Designing a minibinder against GrpE

The starting design is a 78-residue helical minibinder directed at the nucleotide exchange factor GrpE from Ectothiorhodospiraceae. All structures and binding effects described here come from a prediction model, not from laboratory tests.

Target: MPIDNRAAWEKILENHTRGASAPEEREEKLARFAAREEARAEHLTNLLGDVVAVIDSNLGKDAEIDEFLGNIKTFVLQGVNQANQVGFKAQRAPASENDA

Starting design: SSPRKRRLAILLAYLILQAYAGPPGEEKVDEAFRIFLEMMSMSPEEGKRKAREAKEKYKGTEVEELVEPAVFIFLNAL

Here is the predicted structure of the unmutated complex.
């Protein structure tokens, strides 16, 4: 069902740079797209971090609840890994991490 | 089963669905959360049936990507 992730990413990048005639305009469109994808990944990571904090604060009180919480935590951490893989592709654009 | 587990499942579903919806996904989060609460309000057997049907029922809709996490949390809350 899902198509190749690489082909999907190439279409997304092409769509967001379509109509850019100057190298500077094309680079700006790619930077804007990368910033949006980084913000989405950060949003997902931050909210899922809150989920993990809720889980960790409730562990150790009831074995049945611990099993439930463990399954949810595993699911959440897999989602974070997937978001980081997407953010990795967006990070191939020039980065400004030293601005912090 | 336990009231505390149920309360945790509801809180976690809300937070997780908000995360997956992305900002601003308010309307589709509300719909996905409503689907989750409906399953939680049913007997375990009826809720499981609704969960299996939800994948097909919401295929192609805006909430499709939120149904899987909602069902996952529900099934683990049984």
């Amino acid at each position: 069902m899902p198509i190749d992730n690489r082909a999907a990413w190439e279409k997304i990048l092409e769509n967001h740079t379509r109509g850019a005639s100057a190298p500077e305009e094309r680079e700006e469109k790619l930077a804007r797209f990368a910033a949006r994808e980084e913000a989405r990944a950060e949003h997902l990571t931050n909210l899922l971090g809150d989920v993990v904090a809720v889980i960790d604060s409730n562990l150790g009180k009831d074995a049945e609840i611990d099993e439930f919480l463990g399954n949810i935590k595993t699911f959440v951490l897999q989602g974070v890994n997937q978001a980081n893989q997407v953010g990795f592709k967006a990070q191939r654009a020039p980065a400004s991490e030293n601005d912090a | 089963s336990s009231p505390r587990k149920r309360r945790l499942a509801i809180l976690l579903a809300y937070l997780i669905l908000q995360a997956y919806a992305g900002p601003p996904g308010e309307e589709k989060v509300d719909e996905a959360f409503r689907i989750f609460l409906e399953m939680m309000s049913m007997s375990p057997e009826e809720g499981k049936r609704k969960a299996r049907e939800a994948k097909e029922k919401y295929k192609g809709t805006e909430v499709e990507e939120l149904v899987e996490p909602a069902v996952f949390i529900f099934l683990n809350a049984l």

The binder's first helix lies along a largely hydrophobic target surface that includes Leu44, Val51, Ile55 and Phe68, while its fourth helix meets target Phe68, Asn71, Ile72 and Phe75. Substitutions are always in the binder, and each variant is compared with its parent, the best design so far.

Problem: What happens when Gly22Glu is combined with Phe72Lys?

Solution: The pair is predicted to be severely damaging, leaving no reliable pose. Gly22 only grazed target His43, whereas Phe72 rested against target Asn71, Ile72 and Phe75. A charge on that mostly nonpolar patch is a plausible cause, though neither substitution is isolated.

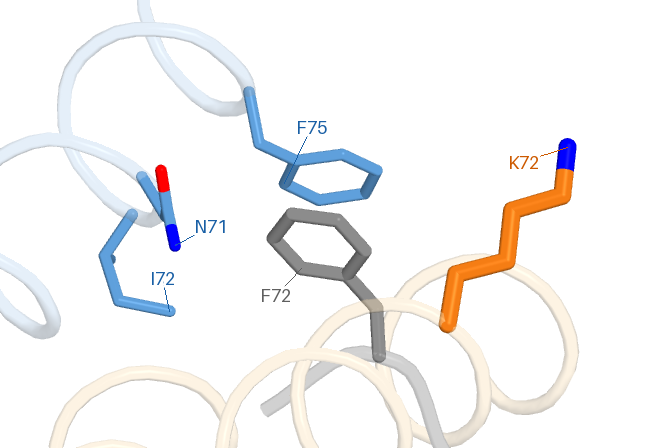
Phe72Lys near target Asn71, Ile72 and Phe75, with the variant laid onto the parent's pose (old side chain gray, new orange, target residues blue). Here and below, any dashes link polar atoms that lie close in one sampled model; the description keeps to bonds found in a majority of the models.

Problem: How does Ala9Leu fare?

Solution: It ranks far worse, with no dependable placement. Ala9 sat against target Phe68, where there is probably too little room for leucine.

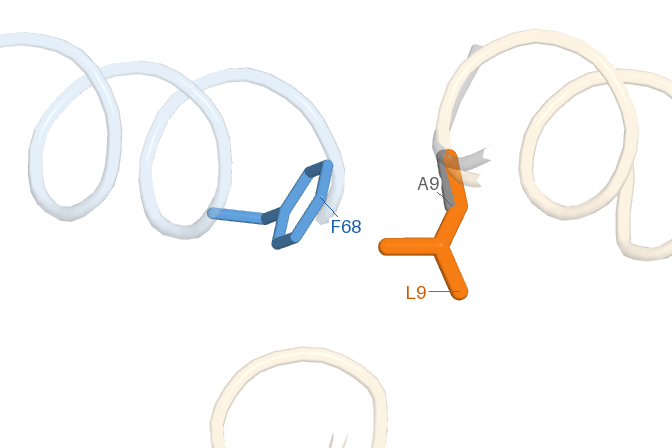
Ala9Leu and target Phe68.

Problem: What does Pro69Tyr do in the fourth helix?

Solution: It is predicted to be beneficial and becomes the parent. Like proline, tyrosine touches target Phe75, but its ring may suit that aromatic neighbor better. Binder Tyr20 gains target Leu48 and binder Ala77 gains target Phe68, while binder Phe72 loses target Asn71.

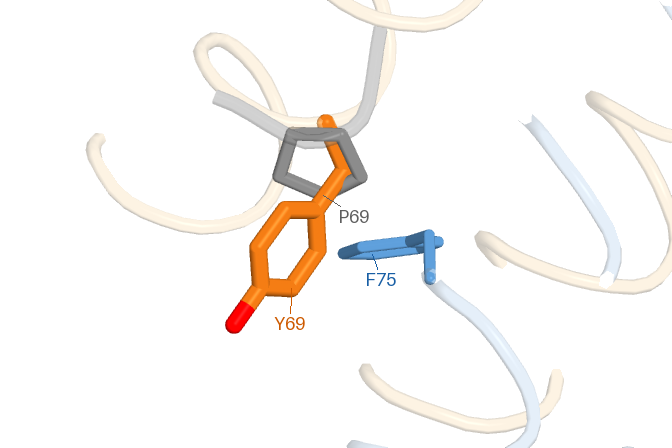
Pro69Tyr and target Phe75.

Problem: What follows from Leu8Glu with Gln18Ser?

Solution: This is a far poorer predicted binder, and its position is uncertain. Leu8 lay against target Asn58, and the Gln18 backbone hydrogen-bonded to target His43. Serine could keep a backbone bond, so a glutamate close to hydrophobic target residues is the likelier culprit.

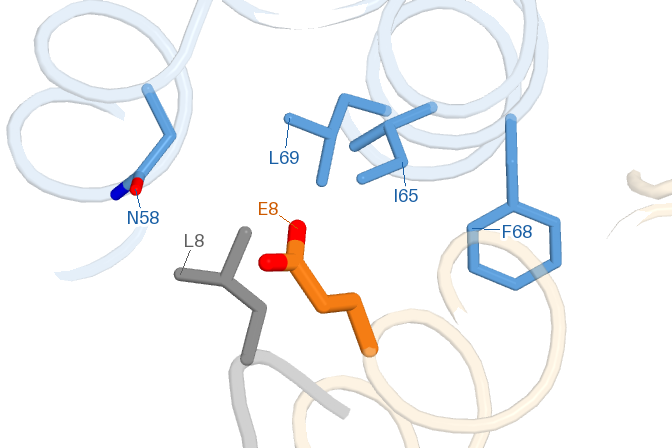
Leu8Glu with target Asn58, Ile65, Phe68 and Leu69.

Problem: And Leu8Met on its own?

Solution: It is predicted to be neutral, so the parent stays. The flexible methionine keeps target Asn58 and also reaches target Phe68 and Leu69. Binder Arg4 trades its hydrogen bond to target Asn58 for a salt bridge with target Asp62, and gains and losses may cancel.

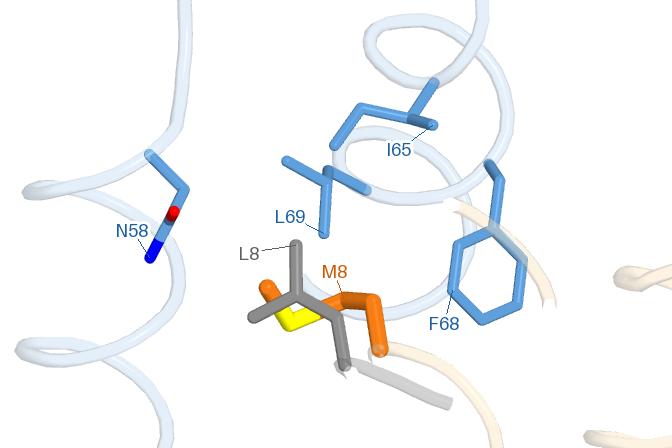
Leu8Met with target Asn58, Ile65, Phe68 and Leu69.

Problem: What is the effect of Leu12Gln plus Ala77Lys?

Solution: The variant ranks far worse and finds no convincing pose. Leu12 nestled among target Val54, Ile55 and Phe68, and Ala77 also touched that phenylalanine. Both substitutions bring polar groups to a greasy surface, so either could be responsible.

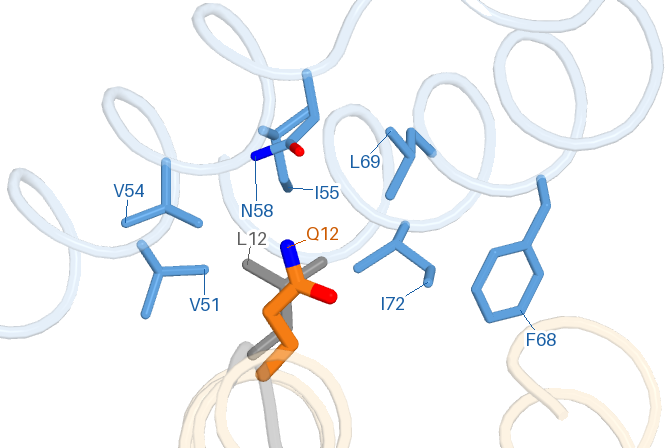
Leu12Gln with target Val51, Val54, Ile55, Asn58, Phe68, Leu69 and Ile72.

Problem: How do Ala21Ser and Phe72Tyr compare with the parent?

Solution: They are predicted to be tolerated, without gain. Binder position 21 makes no lasting contact either way. Tyr72 keeps target Phe75 but loses target Ile72, suggesting that an aromatic ring remains adequate here even with a hydroxyl attached.

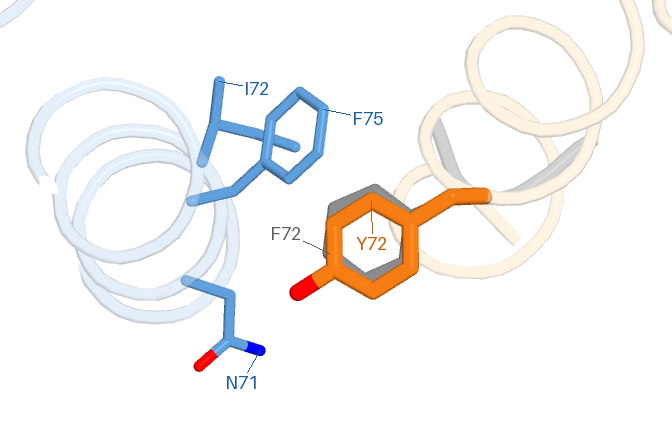
Phe72Tyr with target Asn71, Ile72 and Phe75.

Problem: What comes of Arg4Met together with Tyr20Phe?

Solution: The ranking is about the same. Met4 keeps target Ile65, giving up both the hydrogen bond to target Asn58 and an unfavorable closeness to positively charged target Lys61. Phe20 holds target Leu44 and Leu48 and exchanges Phe75 for Val76, Gly79, Val80 and Ala83. This broader contact brings the pair no net advantage.

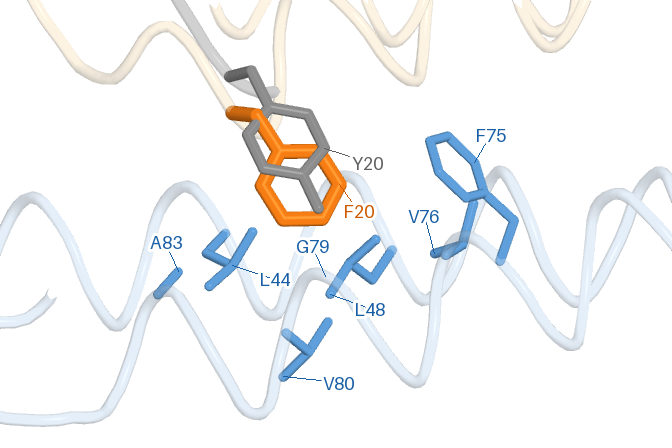
Tyr20Phe with target Leu44, Leu48, Phe75, Val76, Gly79, Val80 and Ala83.

Problem: Where do Lys5Glu and Ala9His lead?

Solution: They are predicted to be strongly deleterious, and no trustworthy complex emerges. Lys5 formed a salt bridge with target Glu64, which a glutamate would be expected to repel. Histidine may also crowd target Phe68, as leucine seemed to in place of Ala9.

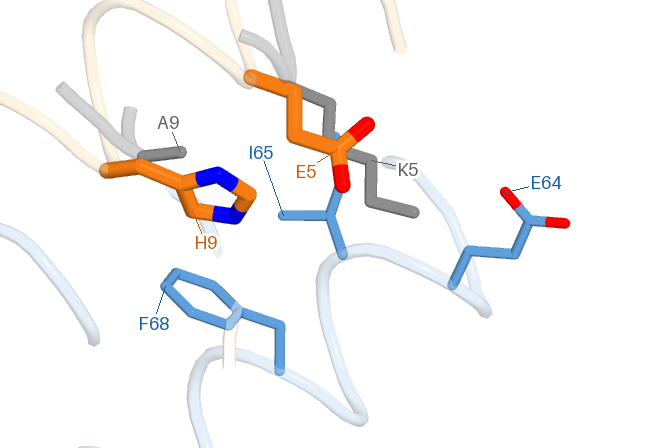
Lys5Glu and Ala9His with target Glu64, Ile65 and Phe68.

Problem: What about Leu8Tyr with Leu11Val?

Solution: The variant is a poorer predicted binder. Tyr8 hydrogen-bonds to target Asn58 and reaches target Ile65, Phe68 and Leu69, but binder Arg4 loses its own bond to that asparagine. Val11 drops leucine's faint contact with target Val54, which binder Leu12 also loses. The rigid ring may displace its neighbors, although the shorter valine could contribute.

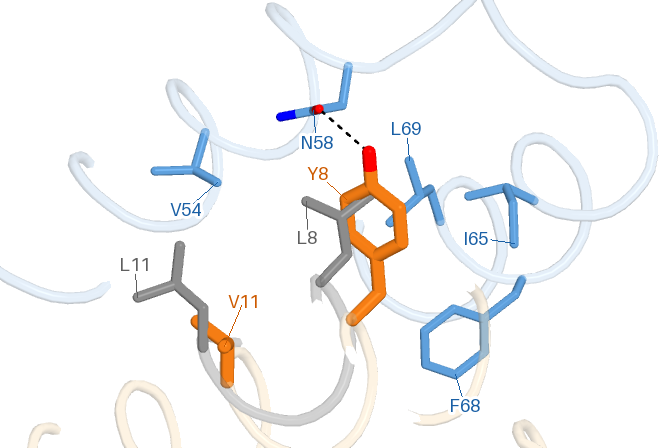
Leu8Tyr and Leu11Val with target Val54, Asn58, Ile65, Phe68 and Leu69.

Problem: How does the design respond to Tyr14Lys and Ile16Val?

Solution: The predicted effect is neutral. Neither tyrosine nor lysine at binder position 14 steadily engages the target. The smaller Val16 retains target Val51 and lets go of target Val76, a contact that appears dispensable.

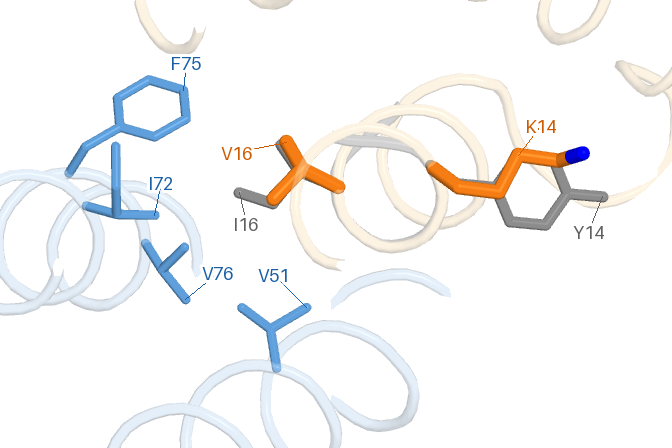
Ile16Val and Tyr14Lys with target Val51, Ile72, Phe75 and Val76.

Problem: What do Pro23Arg and Glu68Gln change?

Solution: The variant ranks level with the parent. Pro23 touched target His43, while arginine finds no steady partner, so that contact seems to matter little. Binder position 68 stays out of the interface.

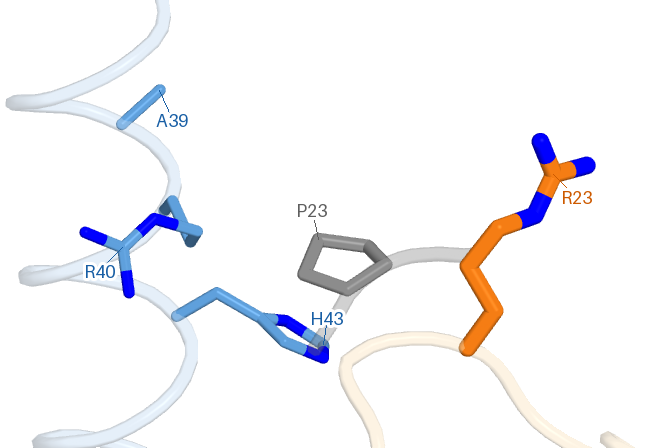
Pro23Arg with target Ala39, Arg40 and His43.

Problem: How does Arg4His fare alongside Ile73Val?

Solution: Both together are predicted to be tolerated, and the parent is unchanged. His4 preserves the hydrogen bond to target Asn58 and the contact with target Ile65, without the like-charge approach to target Lys61. Val73 keeps target Phe68 but loses target Ile72, perhaps offsetting any benefit.

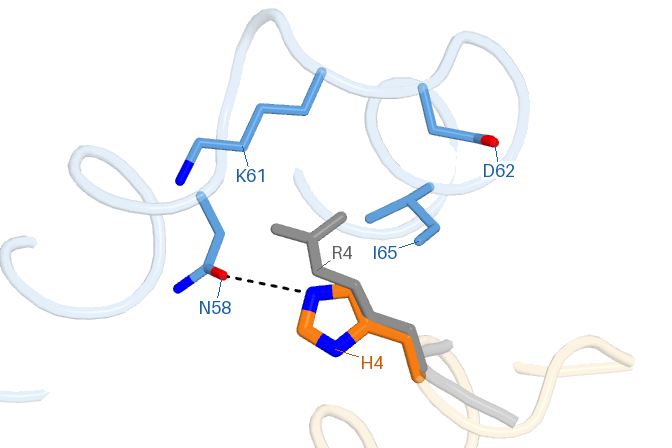
Arg4His with target Asn58, Lys61, Asp62 and Ile65.

Problem: What results from Pro23Glu with Pro24Tyr?

Solution: The pair is predicted to be advantageous and joins Tyr69 in the new parent. Where Pro23 touched target His43, Glu23 forms a salt bridge with target Arg40 and lies against target Leu44 and Lys89. Pro24 had no steady partner, and Tyr24 only brushes target Arg92. The pose shifts, costing binder Leu12 its contact with target Val54 and binder Leu15 its contact with target Val51. An acid plausibly suits this basic patch, where arginine found nothing, but replacing the prolines may also relax the backbone.

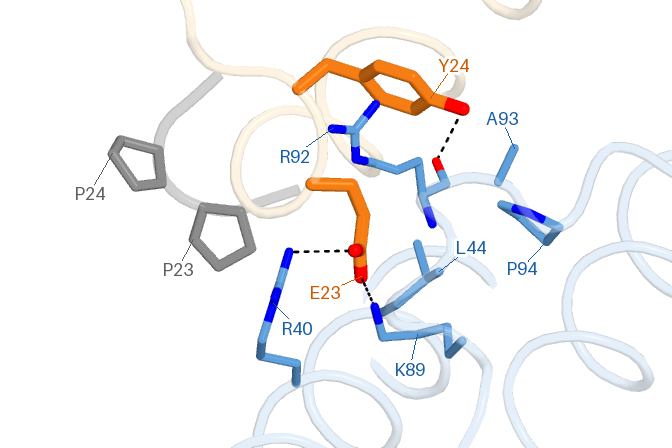
Pro23Glu and Pro24Tyr with target Arg40, Leu44, Lys89, Arg92, Ala93 and Pro94, with the old binder laid onto the new pose.

Problem: What happens with Arg4Phe and Tyr69Val?

Solution: The variant ranks far worse. Phe4 keeps target Ile65 without bonding to target Asn58, and Val69 still touches target Phe75. The pose moves, pulling binder Tyr20 off target Leu44 and Leu48, and binder Glu23 off that same Leu44. Methionine at binder position 4 gave up the same bond in a tolerated variant, so losing the tyrosine ring is a reasonable, unproven explanation.

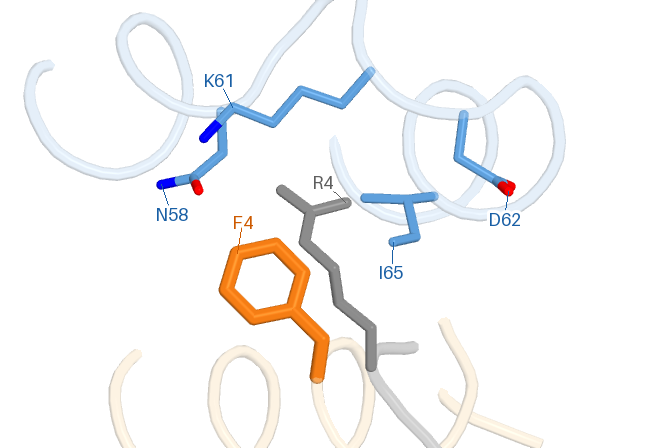
Arg4Phe with target Asn58, Lys61, Asp62 and Ile65.

Problem: What is the outcome of Leu12Glu plus Glu23Phe?

Solution: The combination is predicted to be highly damaging, with no credible pose. It puts a charge where Leu12 met target Ile55 and Phe68, and removes the salt bridge to target Arg40. Earlier parents managed without that bridge, which points toward Leu12Glu.

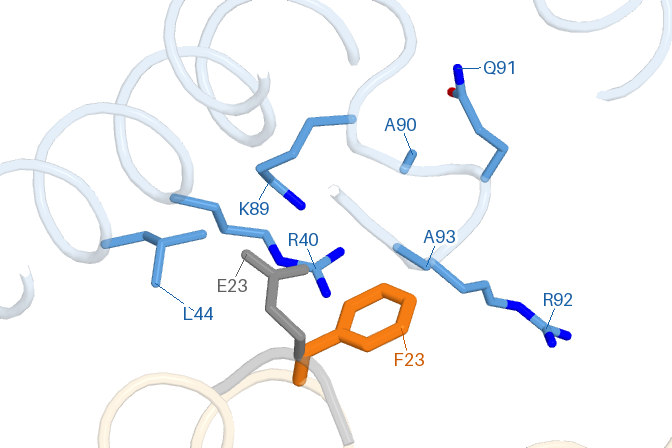
Glu23Phe with target Arg40, Leu44, Lys89, Ala90, Gln91, Arg92 and Ala93, with the variant laid onto the parent's pose.

The best design overall carries Pro23Glu, Pro24Tyr and Pro69Tyr. It ranks far better than the start, and its interface is predicted with confidence.

Final design: SSPRKRRLAILLAYLILQAYAGEYGEEKVDEAFRIFLEMMSMSPEEGKRKAREAKEKYKGTEVEELVEYAVFIFLNAL

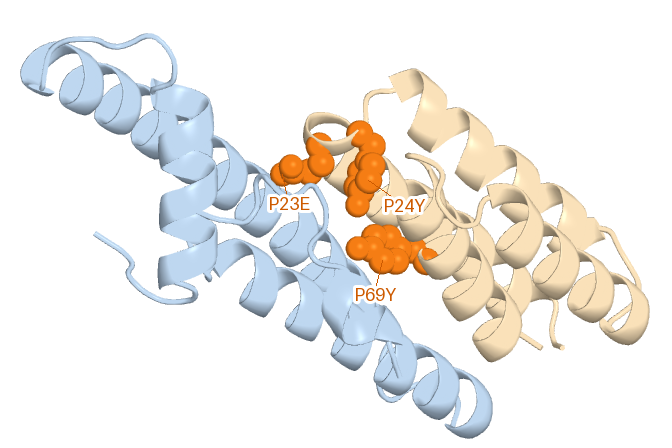
The final complex, with the target pale blue, the binder pale orange and side chains that differ from the start as orange spheres.

The predictions favor a binder with a hydrophobic center and complementary charges at its ends. Against target Ile55 and Phe68, they favor leucine at binder position 12 and a small alanine at 9, with leucine or methionine nearby at 8. Aromatic rings suit binder positions 69 and 72, facing target Phe75, and position 20, facing target Leu44 and Leu48. At the ends, binder Lys5 pairs with target Glu64 and binder Glu23 with target Arg40.

The clearest thing to avoid is bulk at binder position 9. Polar or charged side chains at binder positions 8, 12, 72 and 77, and an acid at 5, also look unfavorable, although that evidence comes from paired substitutions. Extra contacts alone do not ensure a better predicted binder.